Designing a minibinder against a Drosophila RWD domain-containing protein

Target, the Drosophila RWD domain-containing protein: MNTSSFEKLASFCKSLRDSELRTVALLGCPMKIRKSRHFFQLEVTIRGHVDTEMPPDSRISCKMVFMCPKFYPRSLPEVHIRSKKNFPDYLEDVIFSEYDRMTHLDRGSQYIIPMVSSALYMIEREEQKRSEHAIGENETRNL

Starting binder: MSEFERKRREFRRQQGEAARRIHDDELGEEEAEASMREFRAVSKRARPYLSSAERIAVLDDAFR

Here is the predicted structure of the unmutated complex.
């Protein structure tokens, strides 16, 4: 039996995955990895890095869960969002629409980085918008 | 019981079965890949009835 073919494919996929995980770590996102024989689960905590004046309990966050087959990114992952805090429903819809689009157009590409990057960008933009609104209301009230 | 709640219960069951299959260590590589595709397919069909968190929760149980 030629185990070399599966070993080479597994090694190549692992190399791409490890590179992707290093990039996610550079984005400052806490990660938890759980492995089984045939897949791994990556849970990424997504919260904004931007220094804002928002109270801590109003900050937006979630956990993105990637269920990846052994041969990810050659094989498609399953993507989920849980543990939402102050996370508007429309952002989740946008994120999953983007995921559906990518899996339709771009088979075999890395998916974790763009999904995490998009979620971070959208959260930080939403927090900035909310922070600007809160400042405006305080100024109006003081007058 | 409403039709919607009946569908939720059925999809929760189907998702649980699919999750148990992808955790089966006796599967060969082709069977494992197929089981993951089936899990994704069930998850997609369940979207109108189960939240994203509900669809993934069954996998956490299967890690045990």
């Amino acid at each position: 039996m030629n185990t070399s073919s599966f070993e080479k494919l597994a090694s190549f996929c692992k190399s791409l995955r490890d590179s992707e995980l290093r990039t996610v770590a550079l984005l400052g996102c806490p990660m938890k990895i759980r492995k089984s024989r045939h897949f791994f689960q990556l849970e990424v905590t997504i919260r904004g890095h931007v220094d804002t004046e928002m109270p801590p309990d109003s900050r937006i966050s979630c956990k993105m869960v990637f269920m990846c087959p052994k041969f990810y990114p050659r094989s498609l992952p399953e993507v989920h969002i849980r543990s939402k805090k102050n996370f508007p429903d429309y952002l989740e819809d946008v994120i999953f629409s983007e995921y559906d689009r990518m899996t339709h157009l771009d088979r075999g590409s890395q998916y974790i980085i763009p999904m995490v990057s998009s979620a971070l960008y959208m959260i930080e933009r939403e927090e900035q918008k909310r922070s600007e609104h809160a400042i405006g209301e305080n100024e109006t009230r003081n007058l | 019981m409403s039709e919607f709640e009946r569908k939720r219960r059925e999809f929760r069951r189907q998702q649980g079965e699919a999750a148990r299959r992808i955790h089966d260590d006796e599967l060969g590589e082709e069977e494992a890949e197929a089981s993951m595709r089936e899990f994704r397919a069930v998850s997609k069909r369940a979207r109108p009835y189960l939240s994203s968190a509900e669809r993934i929760a069954v996998l956490d149980d299967a890690f045990r």

All structures and binding effects described here are computed predictions, not measurements.

The first trial applies H23→E/R40→E to the starting binder, and the predicted consequence for complex formation is a loss. Originally, binder H23 rests against target F39, and binder R40 lies along target L76 and E78. The variant cannot be placed reliably, but a glutamate at position 40 may be repelled by E78. The starting binder remains the current lead.

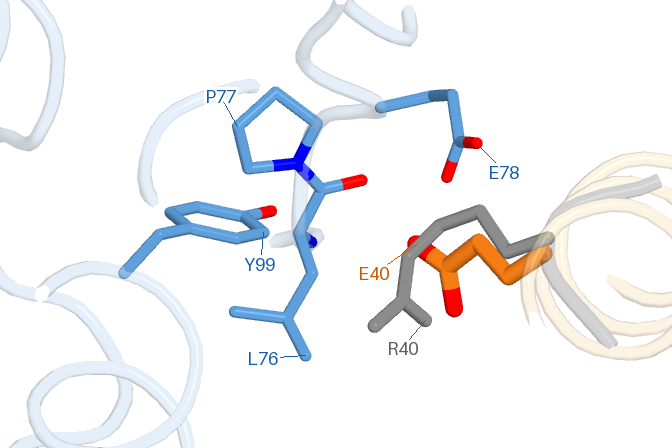
R40→E near target L76, P77 and E78, with the old side chain gray, the new one orange and target residues blue. These views use one predicted model apiece and draw its polar contacts as dashes; some don't hold up in repeat predictions, and the text doesn't count them.

The modeled complex suggests that F63→Y, versus the current lead, leaves binding about the same. In binder helix 3, F63 touches target R34, S36, F39 and Q41. Tyrosine keeps only R34, while the backbone of binder D24 gains a hydrogen bond to target H38, perhaps compensating. The mutation is not kept.

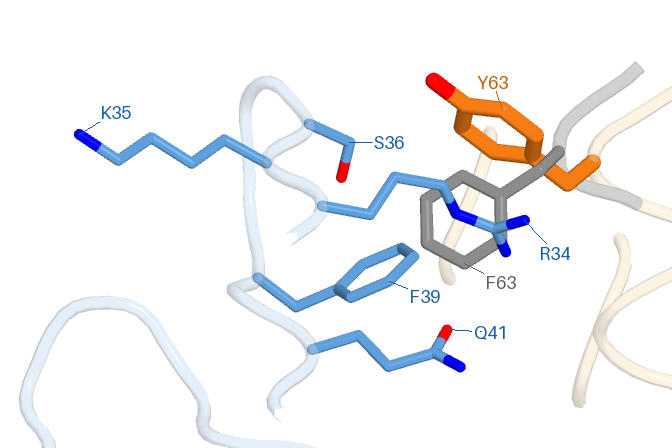
F63→Y beside target R34, S36, F39 and Q41.

The E33→F/S52→T/F63→I variant, built from the current lead, is predicted to be the weaker binder. In the lead, E33 hydrogen-bonds to target S75, and S52 to target H80 and the I81 backbone. Phenylalanine cannot replace the glutamate's bond, threonine may crowd the serine's site, and isoleucine reshapes the contact near target R34. Without a dependable structure, these effects cannot be separated.

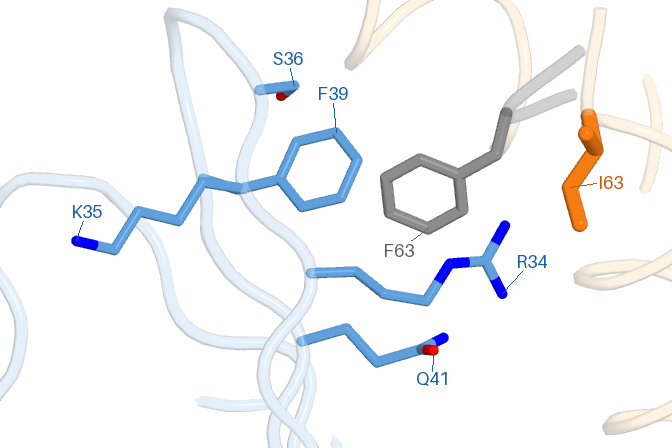
F63→I beside target R34, S36, F39 and Q41.

For L27→D, the predicted effect on complex formation is a loss. L27 sits in the binder loop between helices 1 and 2 and only grazes target R37 and H38. Such light contact does not explain the result, and the aspartate's placement is uncertain.

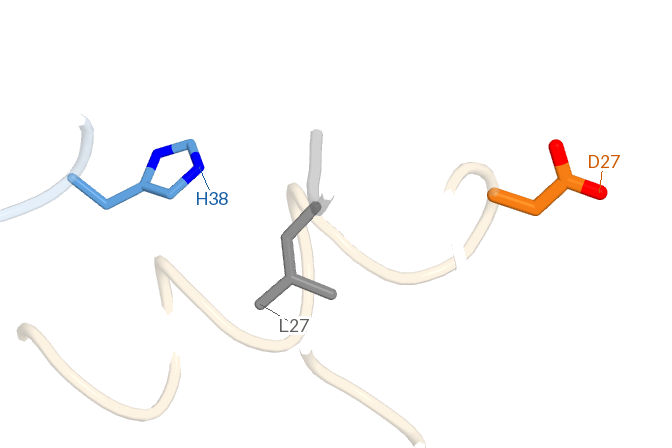
L27→D next to target H38.

Modeling suggests that E26→P/A32→D loosens binding relative to the current lead. Binder E26 just brushes target R37, while A32, in helix 2, sits against target H38. No clear binding arrangement emerges. Proline may restrict the loop, or aspartate may be too large and polar for the alanine's place.

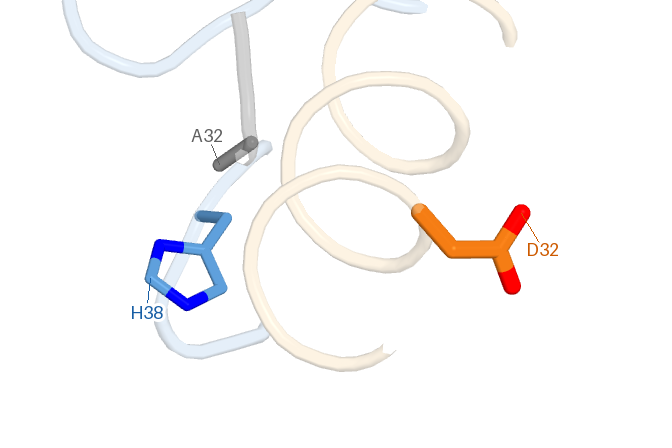
A32→D next to target H38.

Built from the current lead, the E26→H/L27→Y variant is expected to bind more weakly. The original loop residues make only glancing contact near target R37 and H38, and the variant has no trustworthy placement. The rings may suit this loop poorly, but the contacts offer no clear cause.

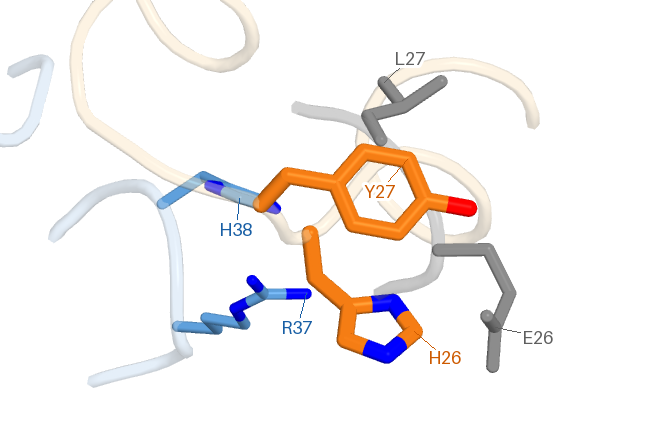
E26→H/L27→Y near target R37 and H38.

The next trial makes L27→D/G28→S, and the computed result for complex formation is a loss. Binder G28 scarcely reaches target H38, and the new contacts are unresolved. Because L27→D is unfavorable alone, this says little about serine at 28. The starting binder is still the current lead.

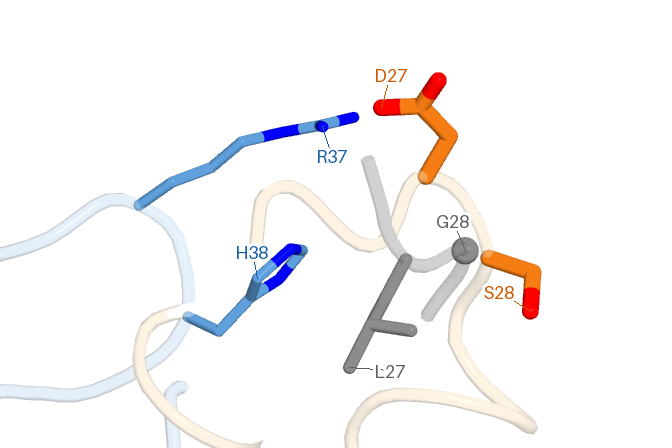
L27→D/G28→S near target R37 and H38.

The modeled complex suggests that I56→S, versus the current lead, greatly tightens binding. In binder helix 3, I56 lies against target V65, M67 and H80. Serine gives up V65 and M67, stays against H80 and hydrogen-bonds to target R82. Elsewhere, binder R40 gains contact with target P77, and binder E29 loses contact with target F71. A small hydroxyl-bearing residue probably suits the polar H80 and R82 better than a branched hydrocarbon, even at the cost of some hydrophobic contact. This variant becomes the current lead.

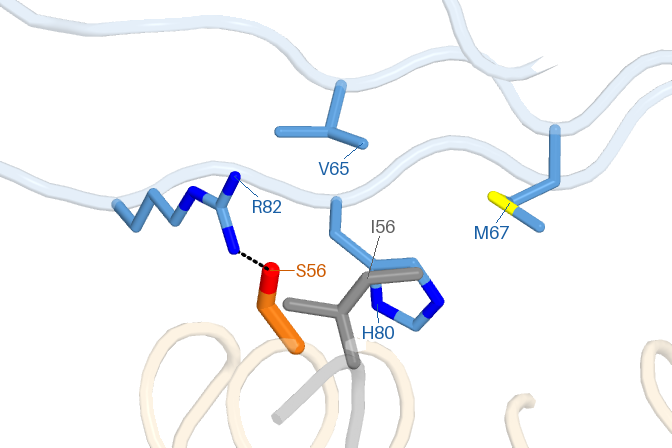
I56→S among target V65, M67, H80 and R82.

The L59→F/F63→E variant is built from that lead and is predicted to be much the stronger binder. L59 touches target M67 and H80, whereas phenylalanine touches target M67 and F39. At binder position 63, glutamate trades packing against target R34, F39 and Q41 for a salt bridge with R34. The pair may divide the work, with one covering the target's ring and the other pairing with its charge, though neither is tested alone.

Elsewhere, hydrogen bonds form between the binder's D24 backbone and target H38, and between binder E33 and the target's F71 backbone. Binder F39 reaches target H80, while binder M36 leaves target M67. Both mutations are carried forward.

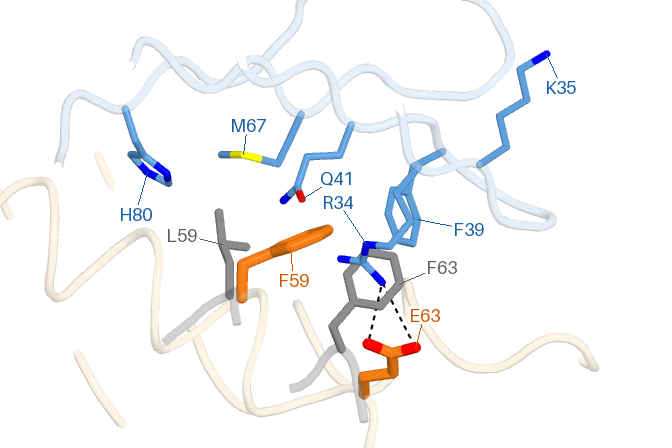
L59→F/F63→E among target R34, F39, Q41, M67 and H80.

For E26→D/E33→R/K44→R, the predicted consequence for complex formation is a large loss. Binder E26 and K44 hardly touch the target, but E33 hydrogen-bonds to target S75 and the F71 backbone. Arginine cannot accept hydrogen bonds as glutamate does, and it brings positive charge near target K70. That makes E33→R the likeliest cause, although no reliable structure confirms it.

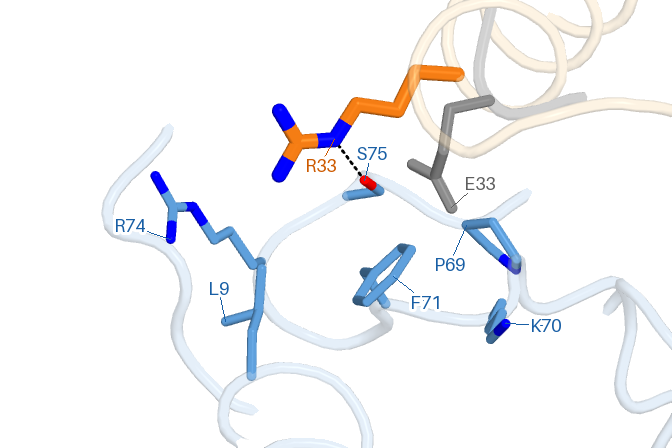
E33→R near target K70, F71, R74 and S75.

The modeled complex suggests that E26→D/L27→T/E29→L tightens binding over the current lead. Binder D26 makes no lasting target contact, and T27 keeps the backbone hydrogen bond to target H38 that L27 makes in the lead. At binder position 29, leucine gives up a salt bridge with target K70 but still nestles against F6, K70 and F71. Binder E33 adds a hydrogen bond to the K70 backbone, and binder M36 regains target M67. Leucine plausibly suits the aromatic patch better than glutamate, but the gain belongs to the whole set, which becomes the current lead.

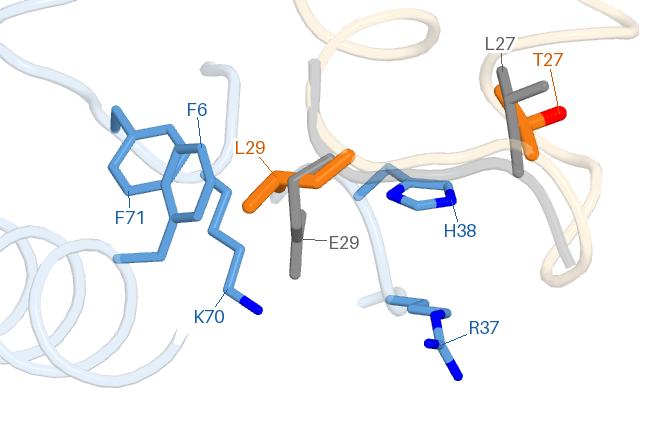
L27→T/E29→L among target F6, H38, K70 and F71.

The F39→Y variant, made from the current lead, is predicted to bind neither more strongly nor more weakly. Either ring on binder helix 2 lies against target E78 and H80. Tyrosine adds a hydrogen bond to H80, which may only repay the cost of taking its hydroxyl out of water. The lead keeps phenylalanine.

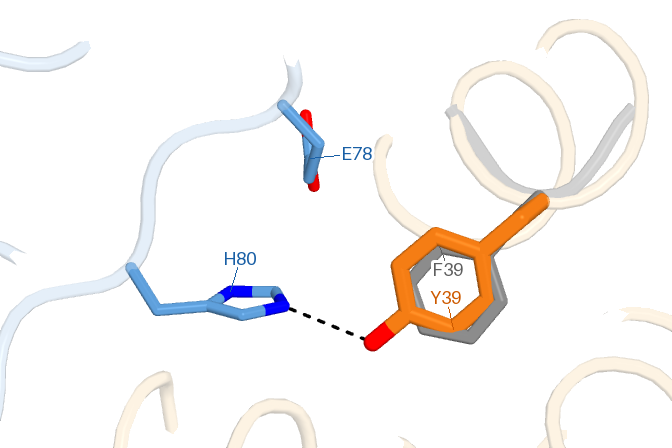
Binder F39→Y beside target E78 and H80.

With F39→Q/S52→V, the computed effect on complex formation is a large loss. Glutamine removes the binder's ring from target E78 and H80. Binder S52 sits against target I81 and F96 and hydrogen-bonds to the I81 backbone, which valine's side chain cannot do. Either change could matter, and the variant's placement is too uncertain to tell.

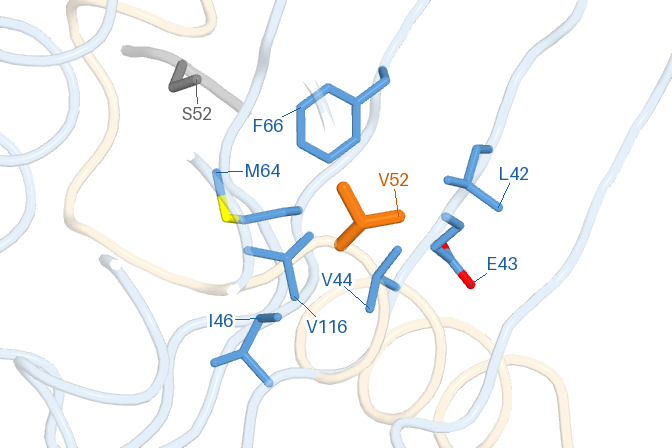
S52→V shown with target L42, V44, M64 and F66.

The modeled complex suggests that L29→T/F59→M, versus the current lead, loosens binding. Threonine retains target F71 but loses F6 and K70, while methionine retains target M67 but loses F39. Binder D24 and D60 also lose their hydrogen bonds to target H38 and Q41, respectively, and binder D25 no longer packs against target R37. Thinner coverage of the target's aromatic patches is a plausible reason.

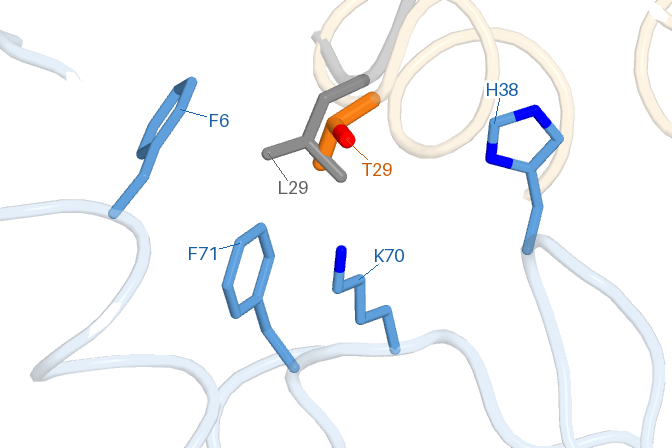
L29→T near target F6, K70 and F71.

Built from the current lead, H23→L/S52→W is predicted to be a far weaker binder. Leucine replaces the binder ring that meets target F39. Tryptophan puts a bulky ring where serine bonds to the target's I81 backbone. Crowding there seems likely, but the mutations are not separated and no convincing complex emerges.

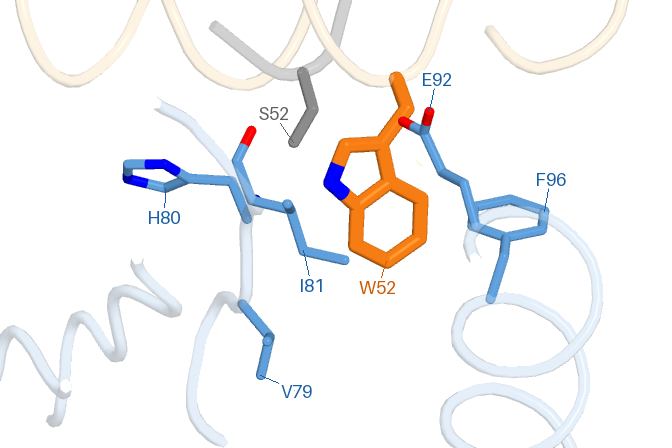
S52→W near target H80, I81, E92 and F96.

For I22→M/A53→L, the predicted consequence for complex formation is a large loss. I22, in binder helix 1, leans on target F39, while A53, in helix 3, only skims target I81 and R82. Flexible methionine may fit the ring less well, or leucine may lack room. The new contacts cannot be established.

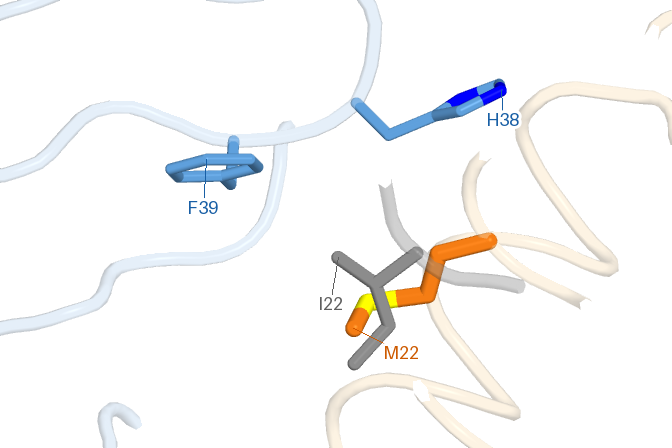
I22→M beside target H38 and F39.

The best design carries E26→D/L27→T/E29→L/I56→S/L59→F/F63→E and is predicted to bind far more strongly than the start.

Its sequence: MSEFERKRREFRRQQGEAARRIHDDDTGLEEAEASMREFRAVSKRARPYLSSAERSAVFDDAER

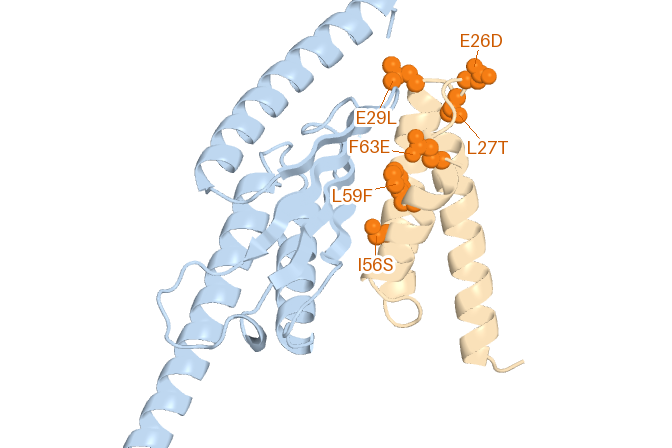
The whole final complex, with the target pale blue, the binder pale orange and side chains that differ from the start as orange spheres.

On binder helix 3, the predictions favor a small polar residue at 56, facing target H80 and R82, the only gain traced to a single mutation. They also favor an aromatic ring at 59, against target F39 and M67, together with an acid at 63 for target R34. Binder D60 pairs with target R82, and binder S52 bonds to the target's I81 backbone.

On helix 2, the favored design places a hydrophobic residue at 29 against target F6 and F71, and glutamate at 33 to bond with target S75 and the nearby backbone. Binder position 39 accepts phenylalanine or tyrosine, with R40 and S43 meeting target E78 and R47 pairing with target D100. Binder I22 and H23 cover target F39, and the following loop holds target R37 and H38 mainly through its backbone.

The predictions argue against aspartate at binder position 27. Less certainly, because these changes come in combinations, they disfavor reversing the charge at 33 or 40, enlarging 32, 52 or 53, and reducing the hydrophobic coverage provided by 29 and 59.